# Designing a minibinder against a MarR family protein

The target is a MarR family protein from Chitinibacteraceae.

Target sequence: MNPKHLNEAQELLFYAYRAFTAAPDALLDERGWNRVHHRLLHFINRDPGISVNGLLEKLGVSKQAVHGPLKALVDAGLVQSMADEEDRRVKCLTLTPAGEQLEAALSGPQYALLNEVFDTAGAQAVAGWQTVMRALAASALADVA

Starting binder sequence: SDKERVRAAKKERKRILNDFYANNGKLPEEDKQKLLSVIDQLAEITGMPADFLRRLVEEQIDPEFVFMMLEITANILLAR

This is the structural model for those sequences.
């Protein structure tokens, strides 16, 4: 493997990642928030009703690490925390309508970017990209038992 | 062994990631230095380029990308 090609691949991945995150980052910054808050919104949006412990497992971090950011989202009226009906010590999380609107605004520019790039690149290039991305994602999502 | 070194690096990466979340997405200077050390350790084992990732950490440009790349690298090495 040519080391120059590996350097280029790493940099391309970074610049693609940066292009993908630029618009959501700008919106988050306007509100005094960052990617930690976006990541919380993202996972709650994907799994409405997720318990706090379930959320921590997806993030792979301690409760202390997310306590402040999560509280900020609840206090801002973007996330709703409710006691579970069967065990009131368990807190379950959903997005409020305002939280859903913000999450959609964060995701919309990313979806539009992908659509435009996929349309320009064509089906063959997208298939090749998916093959590579699935291989990388499998490495990142390797079982965390 | 290399696997013991990788497990130590992965553990340190996770500790730093927890601090990053606790500090509202910022890296205290101490954690910056520790993350630079993790990059150097994994680069030594794998031959991956270190200079670009080090620059991102030093300038605090997208630390989350760095966390992701180090996790992928560590998991690949441990799976062998």
């Amino acid at each position: 493997m040519n080391p120059k090609h590996l350097n280029e691949a790493q940099e391309l991945l970074f610049y693609a990642y940066r292009a993908f995150t630029a618009a959501p980052d700008a919106l988050l910054d306007e509100r005094g928030w960052n990617r930690v808050h976006h990541r919380l919104l993202h996972f709650i949006n994907r799994d409405p009703g997720i318990s706090v412990n379930g959320l921590l497992e997806k993030l792979g971090v301690s409760k202390q690490a997310v306590h402040g950011p999560l509280k900020a989202l609840v206090d801002a009226g973007l996330v709703q925390s409710m006691a579970d009906e069967e065990d009131r010590r368990v807190k379950c999380l959903t997005l409020t309508p305002a939280g859903e609107q913000l999450e959609a605004a964060l995701s919309g520019p990313q979806y539009a970017l992908l659509n435009e790039v996929f349309d320009t690149a064509g089906a063959q290039a997208v298939a090749g990209w998916q093959t590579v991305m699935r291989a990388l994602a499998a490495s990142a999502l390797a079982d965390v038992a | 062994s290399d696997k013991e070194r990788v497990r130590a690096a992965k553990k340190e990466r996770k500790r730093i990631l927890n601090d990053f979340y606790a500090n509202n997405g910022k890296l205290p200077e101490e954690d910056k230095q520790k993350l630079l050390s993790v990059i150097d350790q994994l680069a030594e084992i794998t031959g991956m380029p270190a200079d670009f990732l080090r620059r991102l950490v030093e300038e605090q440009i997208d630390p989350e990308f760095v966390f992701m790349m180090l996790e992928i690298t560590a998991n690949i090495l441990l799976a062998r």

All structures and binding changes here are computed rather than measured, and reflect how a prediction model judges each variant's interface.

## Helix 4 and its neighbours

Is F65H with I72F predicted to improve binding, or is it a liability? In helix 4 of the binder, Phe65 rests on target Leu13, Phe14 and Tyr17, while Ile72 grazes target Leu136, Ser139 and Ala140.

It is a predicted liability compared with the parent, the best design so far. His65 keeps only target Tyr17, although Phe72 settles against target Leu136 and binder Thr73 hydrogen-bonds to target Gln10. A smaller, more polar ring probably covers the hydrophobic patch less well.

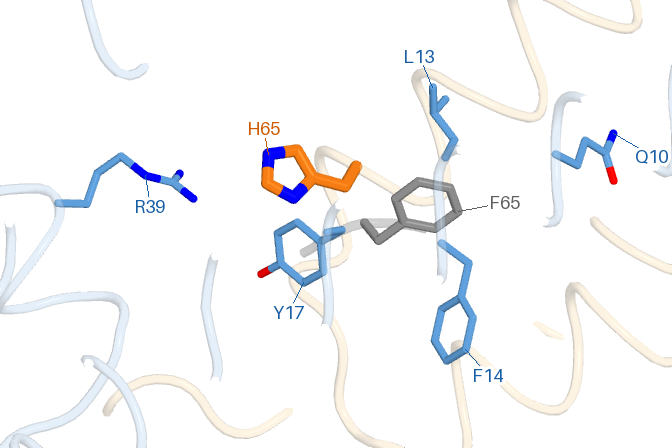
F65H beside target Leu13, Phe14 and Tyr17, with the old side chain gray, the new one orange and the target's residues blue. Each close-up shows one of several predicted models, with close polar atoms joined by dashes; the description keeps to bonds found in a majority of the models.

Does the candidate with L56W and F65E hold the target more tightly in the model? Binder Leu56, in helix 3, shares target Phe14 with binder Phe65.

Seemingly not; its predicted grip loosens. Trp56 still meets target Phe14, but Glu65 leaves target Leu13 and Phe14 and forms a salt bridge with target Arg35. The new charge pair may not repay the lost hydrophobic contact.

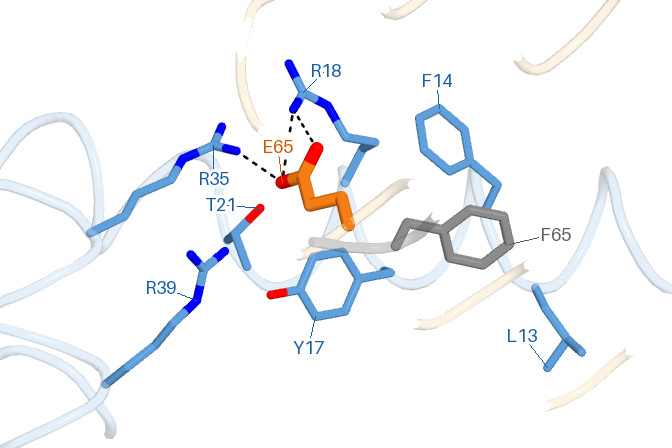
F65E with target Leu13, Phe14, Tyr17 and Arg35.

Does the candidate with D62L and I72R lose predicted affinity? Binder Asp62, in the loop before helix 4, touches target Phe14 and Tyr17 and pairs with target Arg35; binder Ile72 makes only glancing contact.

Yes, predicted affinity is lost. The model cannot place this binder reliably, so its contacts are unknown. Removing an acid beside target Arg35 is a plausible cause, though the added charge of Arg72 may contribute.

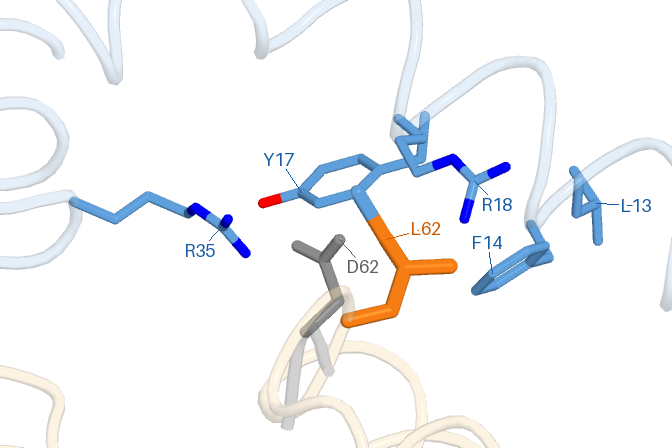
D62L near target Phe14, Tyr17 and Arg35.

Are L17Q and E64K together a help, a hindrance, or neither for modelled binding? Binder Leu17, in helix 1, leans on target Val61, and Glu64, in helix 4, forms salt bridges with target Arg35 and Arg39.

They are a large predicted hindrance, and no dependable arrangement emerges. Lysine puts a positive charge where an acid faces two arginines in the parent, so repulsion is a likely reason.

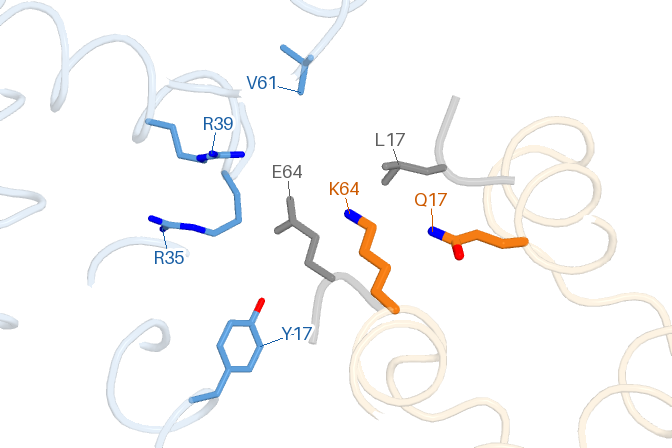
E64K and L17Q with target Arg35, Arg39 and Val61.

## The loops and adjoining helices

Do P28S and Q41E reduce predicted binding? Neither binder Pro28, in a loop, nor binder Gln41, in helix 2, has a consistent partner on the target.

No, predicted binding holds, and the parent stays. Ser28 and Glu41 find no lasting partners either, which probably explains why so little changes.

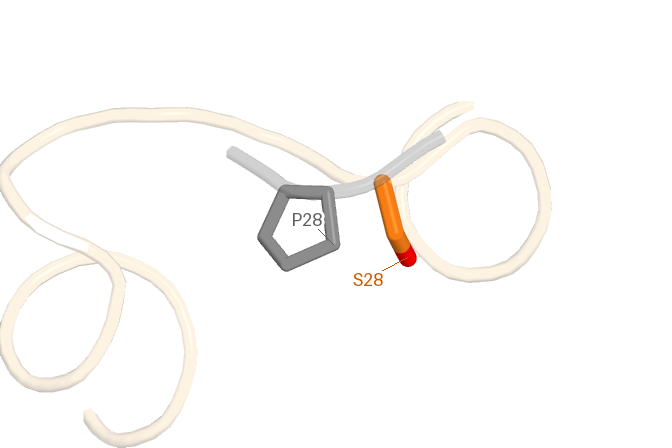
P28S, with no target residue near enough to be drawn.

Do L17R and E64D weaken the modelled interaction? Binder Leu17 lies against target Val61, while binder Glu64 pairs with target Arg35 and Arg39.

No, the predicted interaction tightens, and both replacements enter the parent. Asp64 keeps both salt bridges on a shorter side chain. Arg17 hydrogen-bonds to the backbone of target Leu59 and Gly60, despite lying near the like charge of target Arg39. Either those hydrogen bonds or the less flexible acid could account for the gain.

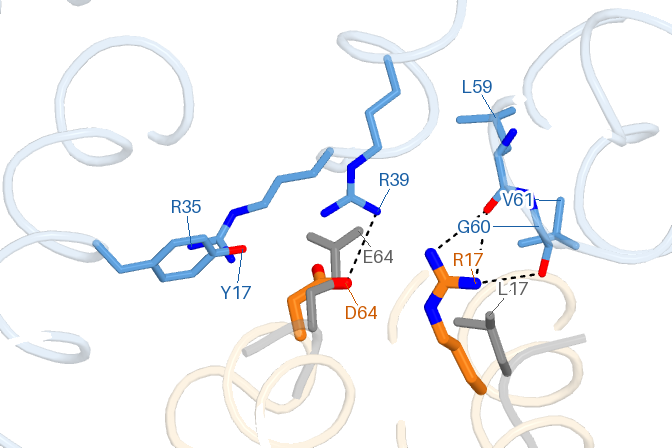
E64D and L17R with target Arg35, Arg39, Leu59 and Gly60.

Is G25M with E71M expected to improve binding, or is it a liability? Binder Gly25, in a loop, brushes target Asn34, and Glu71, in helix 4, just reaches target Ala140.

It is a severe predicted liability, leaving the binder's placement uncertain. Such faint original contacts do not explain the loss. Glycine allows backbone angles that methionine adopts poorly, so the loop's shape may be involved.

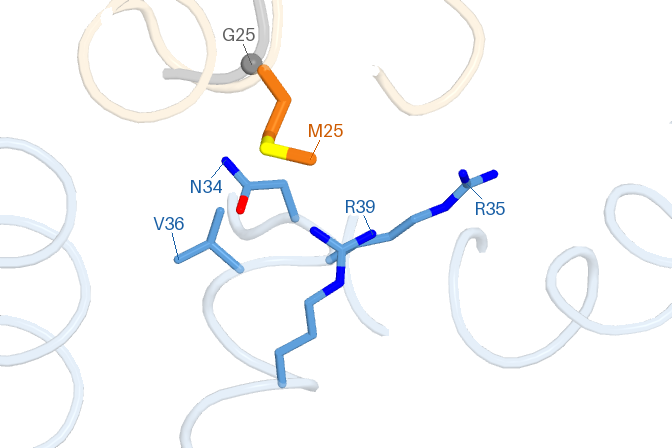
G25M near target Asn34, Arg35 and Val36.

Does the candidate with N18Q and D62N have a tighter computed hold on the target? Binder Asn18, in helix 1, touches target Val61 and Ser62 and hydrogen-bonds to the serine's backbone. Binder Asp62 meets target Tyr17 and pairs with target Arg35.

Seemingly not; the computed hold loosens. Gln18 keeps only target Val61. Asn62 lies against target Phe14 and Tyr17, but target Arg35 loses its salt bridges to both binder positions 62 and 64. Even conservative replacements appear costly when they break polar links.

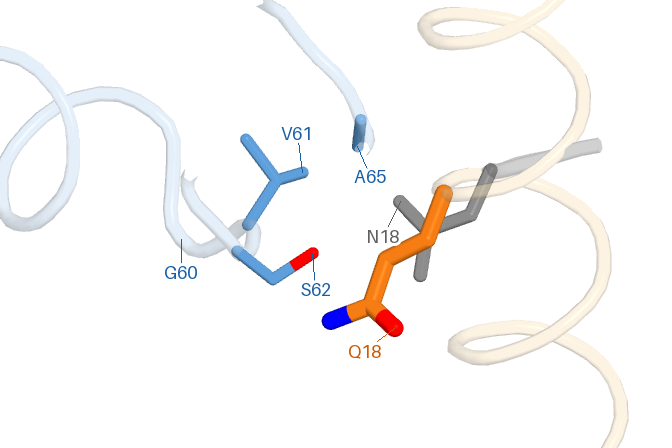
N18Q beside target Val61, Ser62 and Ala65.

Does the candidate with P49I and E71N lose affinity in the prediction? Binder Pro49, in a loop, sits against target Leu6 and Asn7, with its backbone hydrogen-bonded to target Gln10. Binder Glu71 skims target Ala140.

Yes, much predicted affinity is lost, and the model settles on no trustworthy complex. Proline's rigidity may shape the loop for these contacts. However, both candidates replacing binder Glu71 fare badly, so that residue could matter too.

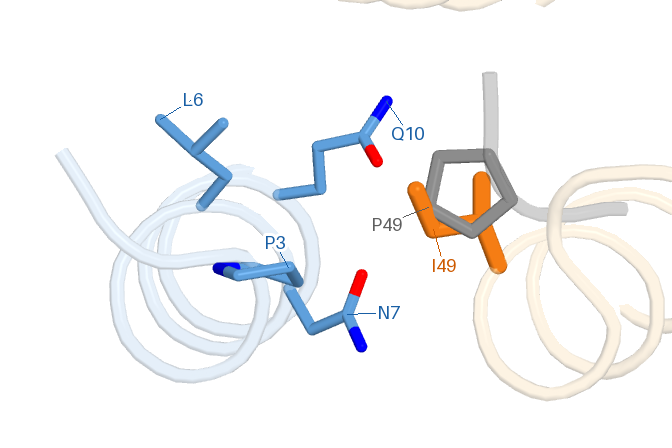
P49I with target Leu6, Asn7 and Gln10.

## Helix 3 and the patch around target Phe14

What is the verdict on F52L with F65K: a help, a hindrance, or neither for predicted binding? Binder Phe52, in helix 3, covers target Glu11 and Phe14; binder Phe65 covers target Leu13, Phe14 and Tyr17.

The pair is a major predicted hindrance. Leu52 touches target Phe14 and Tyr15. Lys65 keeps target Tyr17 but turns toward target Arg18, Thr21 and Asp25, and binder Asp62 loses its salt bridge. The lysine's new hydrogen bond and charge pair seem a poor trade for aromatic packing.

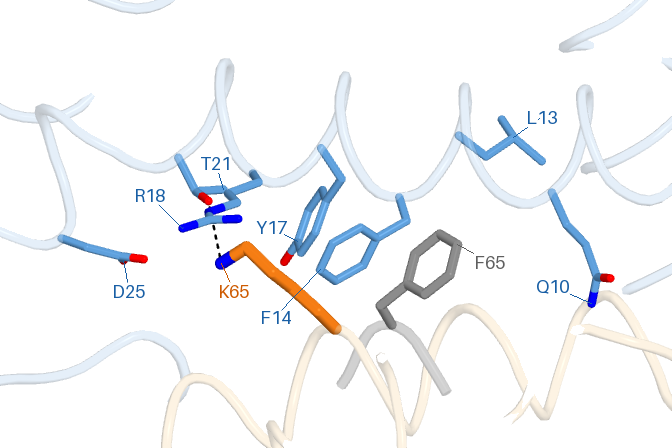
F65K among target Leu13, Phe14, Tyr17, Thr21 and Asp25.

Do G25M and F52L reduce computed binding? In the parent, Gly25 lightly meets target Asn34, and Phe52 rests on target Glu11 and Phe14.

Yes, computed binding falls sharply, with no reliable structure to inspect. Both candidates containing Met25 behave this way, which casts suspicion on the loop replacement without isolating it.

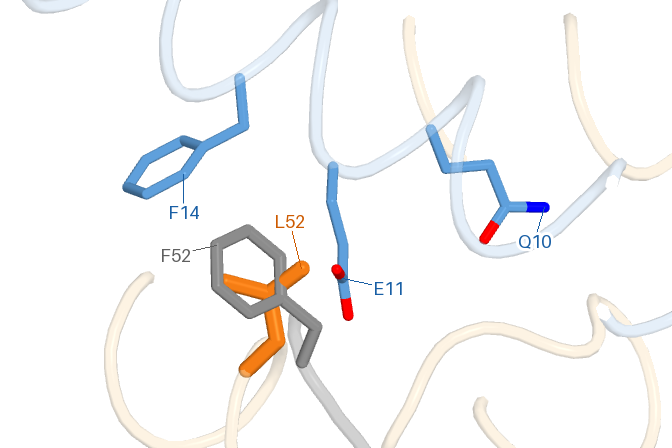
F52L beside target Gln10, Glu11 and Phe14.

Do R17Q and F52L weaken the predicted interaction? Binder Arg17 bonds to the backbone of target Leu59 and Gly60, and binder Phe52 contacts target Glu11 and Phe14.

No, the predicted interaction is essentially unaffected, and the parent is kept. Leu52 reaches target Gln10, Glu11 and Phe14. Gln17 has no persistent contact, while binder Lys14 gains a salt bridge to target Asp143. Unless the effects cancel, both replacements are tolerated, suggesting that F65K and G25M drive the earlier losses involving F52L.

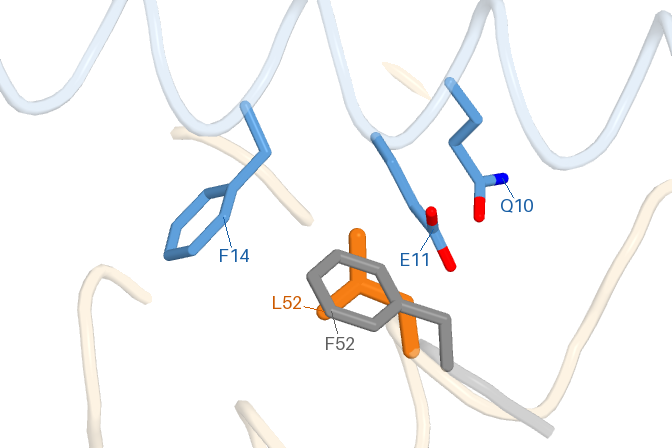
F52L with target Gln10, Glu11 and Phe14 around it.

## The contact faces of helices 1 and 4

Does M68L with I76Y improve modelled binding, or is it a liability? In the binder's helix 4, Met68 hardly reaches target Tyr17, and Ile76 lies on target Ser139.

Neither; the prediction is neutral, and the pair is not carried forward. Leu68 remains at the fringe of target Tyr17, and Tyr76 only brushes target Ser139. These contacts probably contribute little.

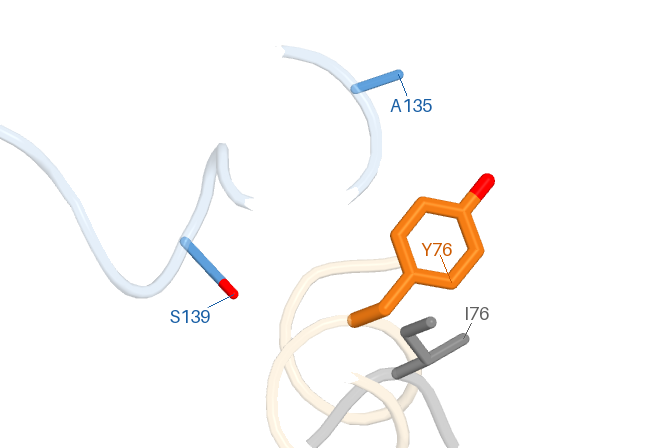
I76Y near target Ala135 and Ser139.

Is the candidate with I16L and Y21I expected to grip the target more tightly? In the binder's helix 1, Ile16 has no regular partner, while Tyr21 touches target Val36, Val61 and Ala65 and hydrogen-bonds to target Arg39.

Seemingly yes; the predicted grip tightens, and this candidate becomes the parent. Leu16 also lacks a partner, and Ile21 keeps the nonpolar contacts without the hydrogen bond. Binder Ala22 now rests on target Ala65, and binder Asp64 hydrogen-bonds to target Tyr17. A compact aliphatic side chain may suit the valine-lined patch, although Leu16 could help indirectly.

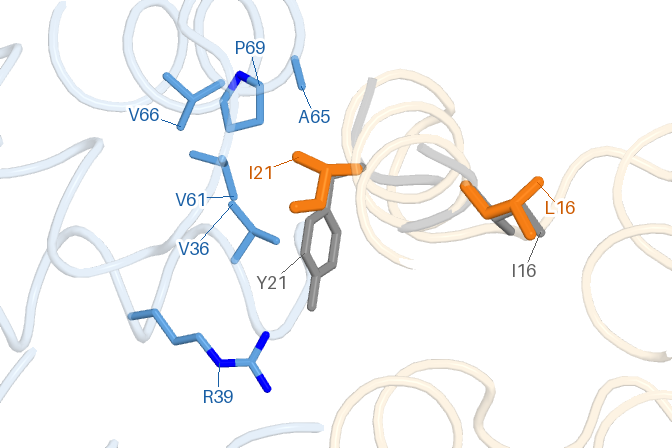
Y21I and I16L with target Val36, Arg39, Val61 and Ala65.

Does the candidate with A22M and D64N lose computed affinity? Binder Ala22 touches target Ala65, and binder Asp64 links to target Tyr17, Arg35 and Arg39.

Yes, computed affinity drops. Met22 reaches target Gln64 and Ala65, but Asn64 merely lies against target Arg35, without the salt bridges or hydrogen bond. Asparagine is close to aspartate in size, so the missing charge is a likely cause.

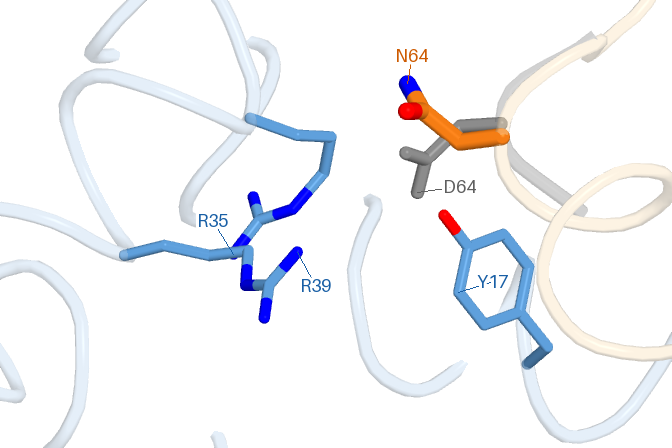
D64N beside target Tyr17, Arg35 and Arg39.

Are F65L and I72S a help, a hindrance, or neither for expected binding? Binder Phe65 spans target Leu13, Phe14 and Tyr17, and binder Ile72 grazes target Leu136 and Ser139.

They are a large hindrance in the prediction, which yields no convincing docked arrangement. Hydrophobicity alone may be insufficient at binder position 65, though Ser72 could also unsettle the helix.

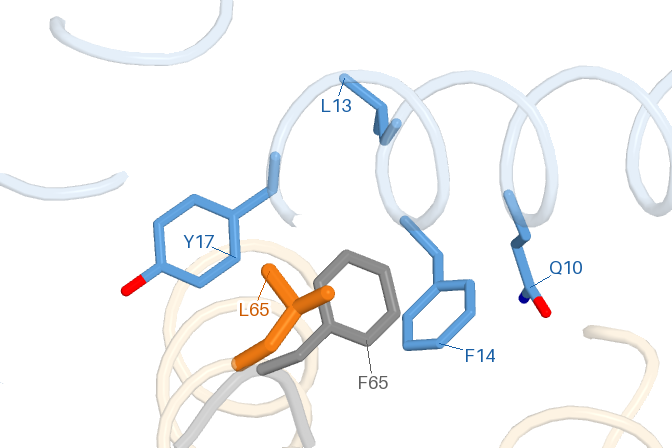
F65L with target Leu13, Phe14 and Tyr17.

Do K10R and F65Q reduce modelled binding? Binder Lys10, in helix 1, forms a salt bridge with target Asp143, while binder Phe65 sits on target Leu13, Phe14 and Tyr17.

Yes, they greatly reduce modelled binding. Arg10 holds no stable contact, Gln65 loses target Leu13, and binder Asp64 loses its hydrogen bond to target Tyr17. A polar side chain again seems ill suited to this patch, and the lost salt bridge may add to the cost.

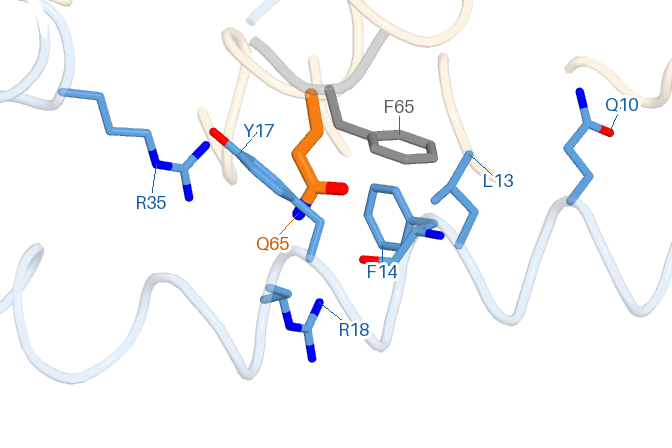
F65Q near target Leu13, Phe14 and Tyr17.

Do I21W and L53Y weaken the computed interaction? Binder Ile21 nestles against target Val36, Val61 and Ala65, and Leu53, in helix 3, touches target Gln10.

Yes, the computed interaction weakens. Trp21 additionally reaches target Arg39, Leu40, Leu59 and Val66, and Tyr53 hydrogen-bonds to target Gln10. Yet binder Ala22 loses target Ala65, and binder Pro49 loses its links to target Leu6 and Gln10. The larger rings may gain their contacts by displacing their neighbours.

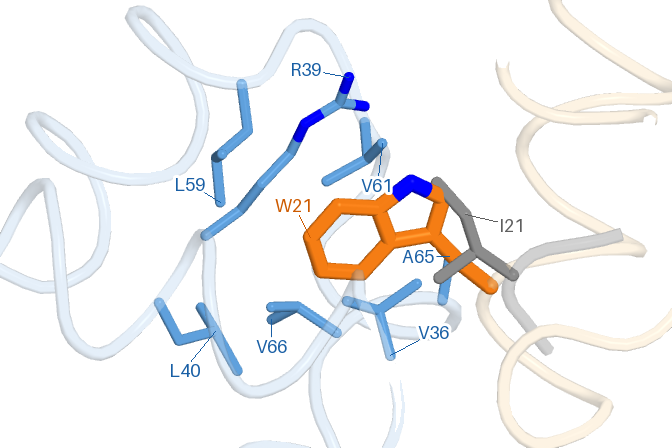
I21W among target Val36, Leu40, Leu59, Val61 and Ala65.

## The whole interface

The best design is the candidate that adds I16L and Y21I to L17R and E64D. It is predicted to bind far better than the start, with a confidently modelled interface.

Final binder sequence: SDKERVRAAKKERKRLRNDFIANNGKLPEEDKQKLLSVIDQLAEITGMPADFLRRLVEEQIDPDFVFMMLEITANILLAR

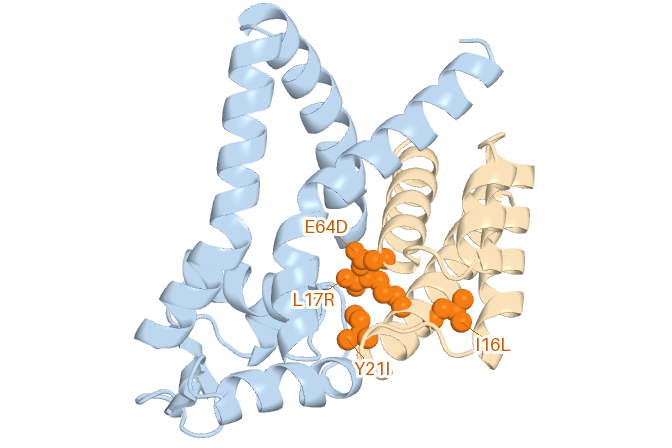
The final complex, with the target pale blue, the binder pale orange and side chains that differ from the start as orange spheres.

Because replacements come in pairs, each position's role is an inference. The predictions favor hydrophobic cover over target Leu13, Phe14 and Tyr17, centred on binder Phe65 and supported by binder Phe52, Leu56, Ile61 and Met69. Every candidate replacing Phe65 fares worse, whereas leucine can be tolerated at position 52.

They also favor acids at binder positions 62 and 64, facing target Arg35 and, for position 64, Arg39. Against target Val36, Val61 and Ala65, they favor a compact hydrophobic residue such as binder Ile21. Nearby, binder Asn18 and Arg17 hydrogen-bond to the target's backbone, though the arginine appears replaceable.

The predictions argue against neutralizing or reversing those acids, and against placing bulky rings at binder positions 21 and 53 together. More tentatively, they favor leaving binder Gly25, Pro49 and Glu71 in place.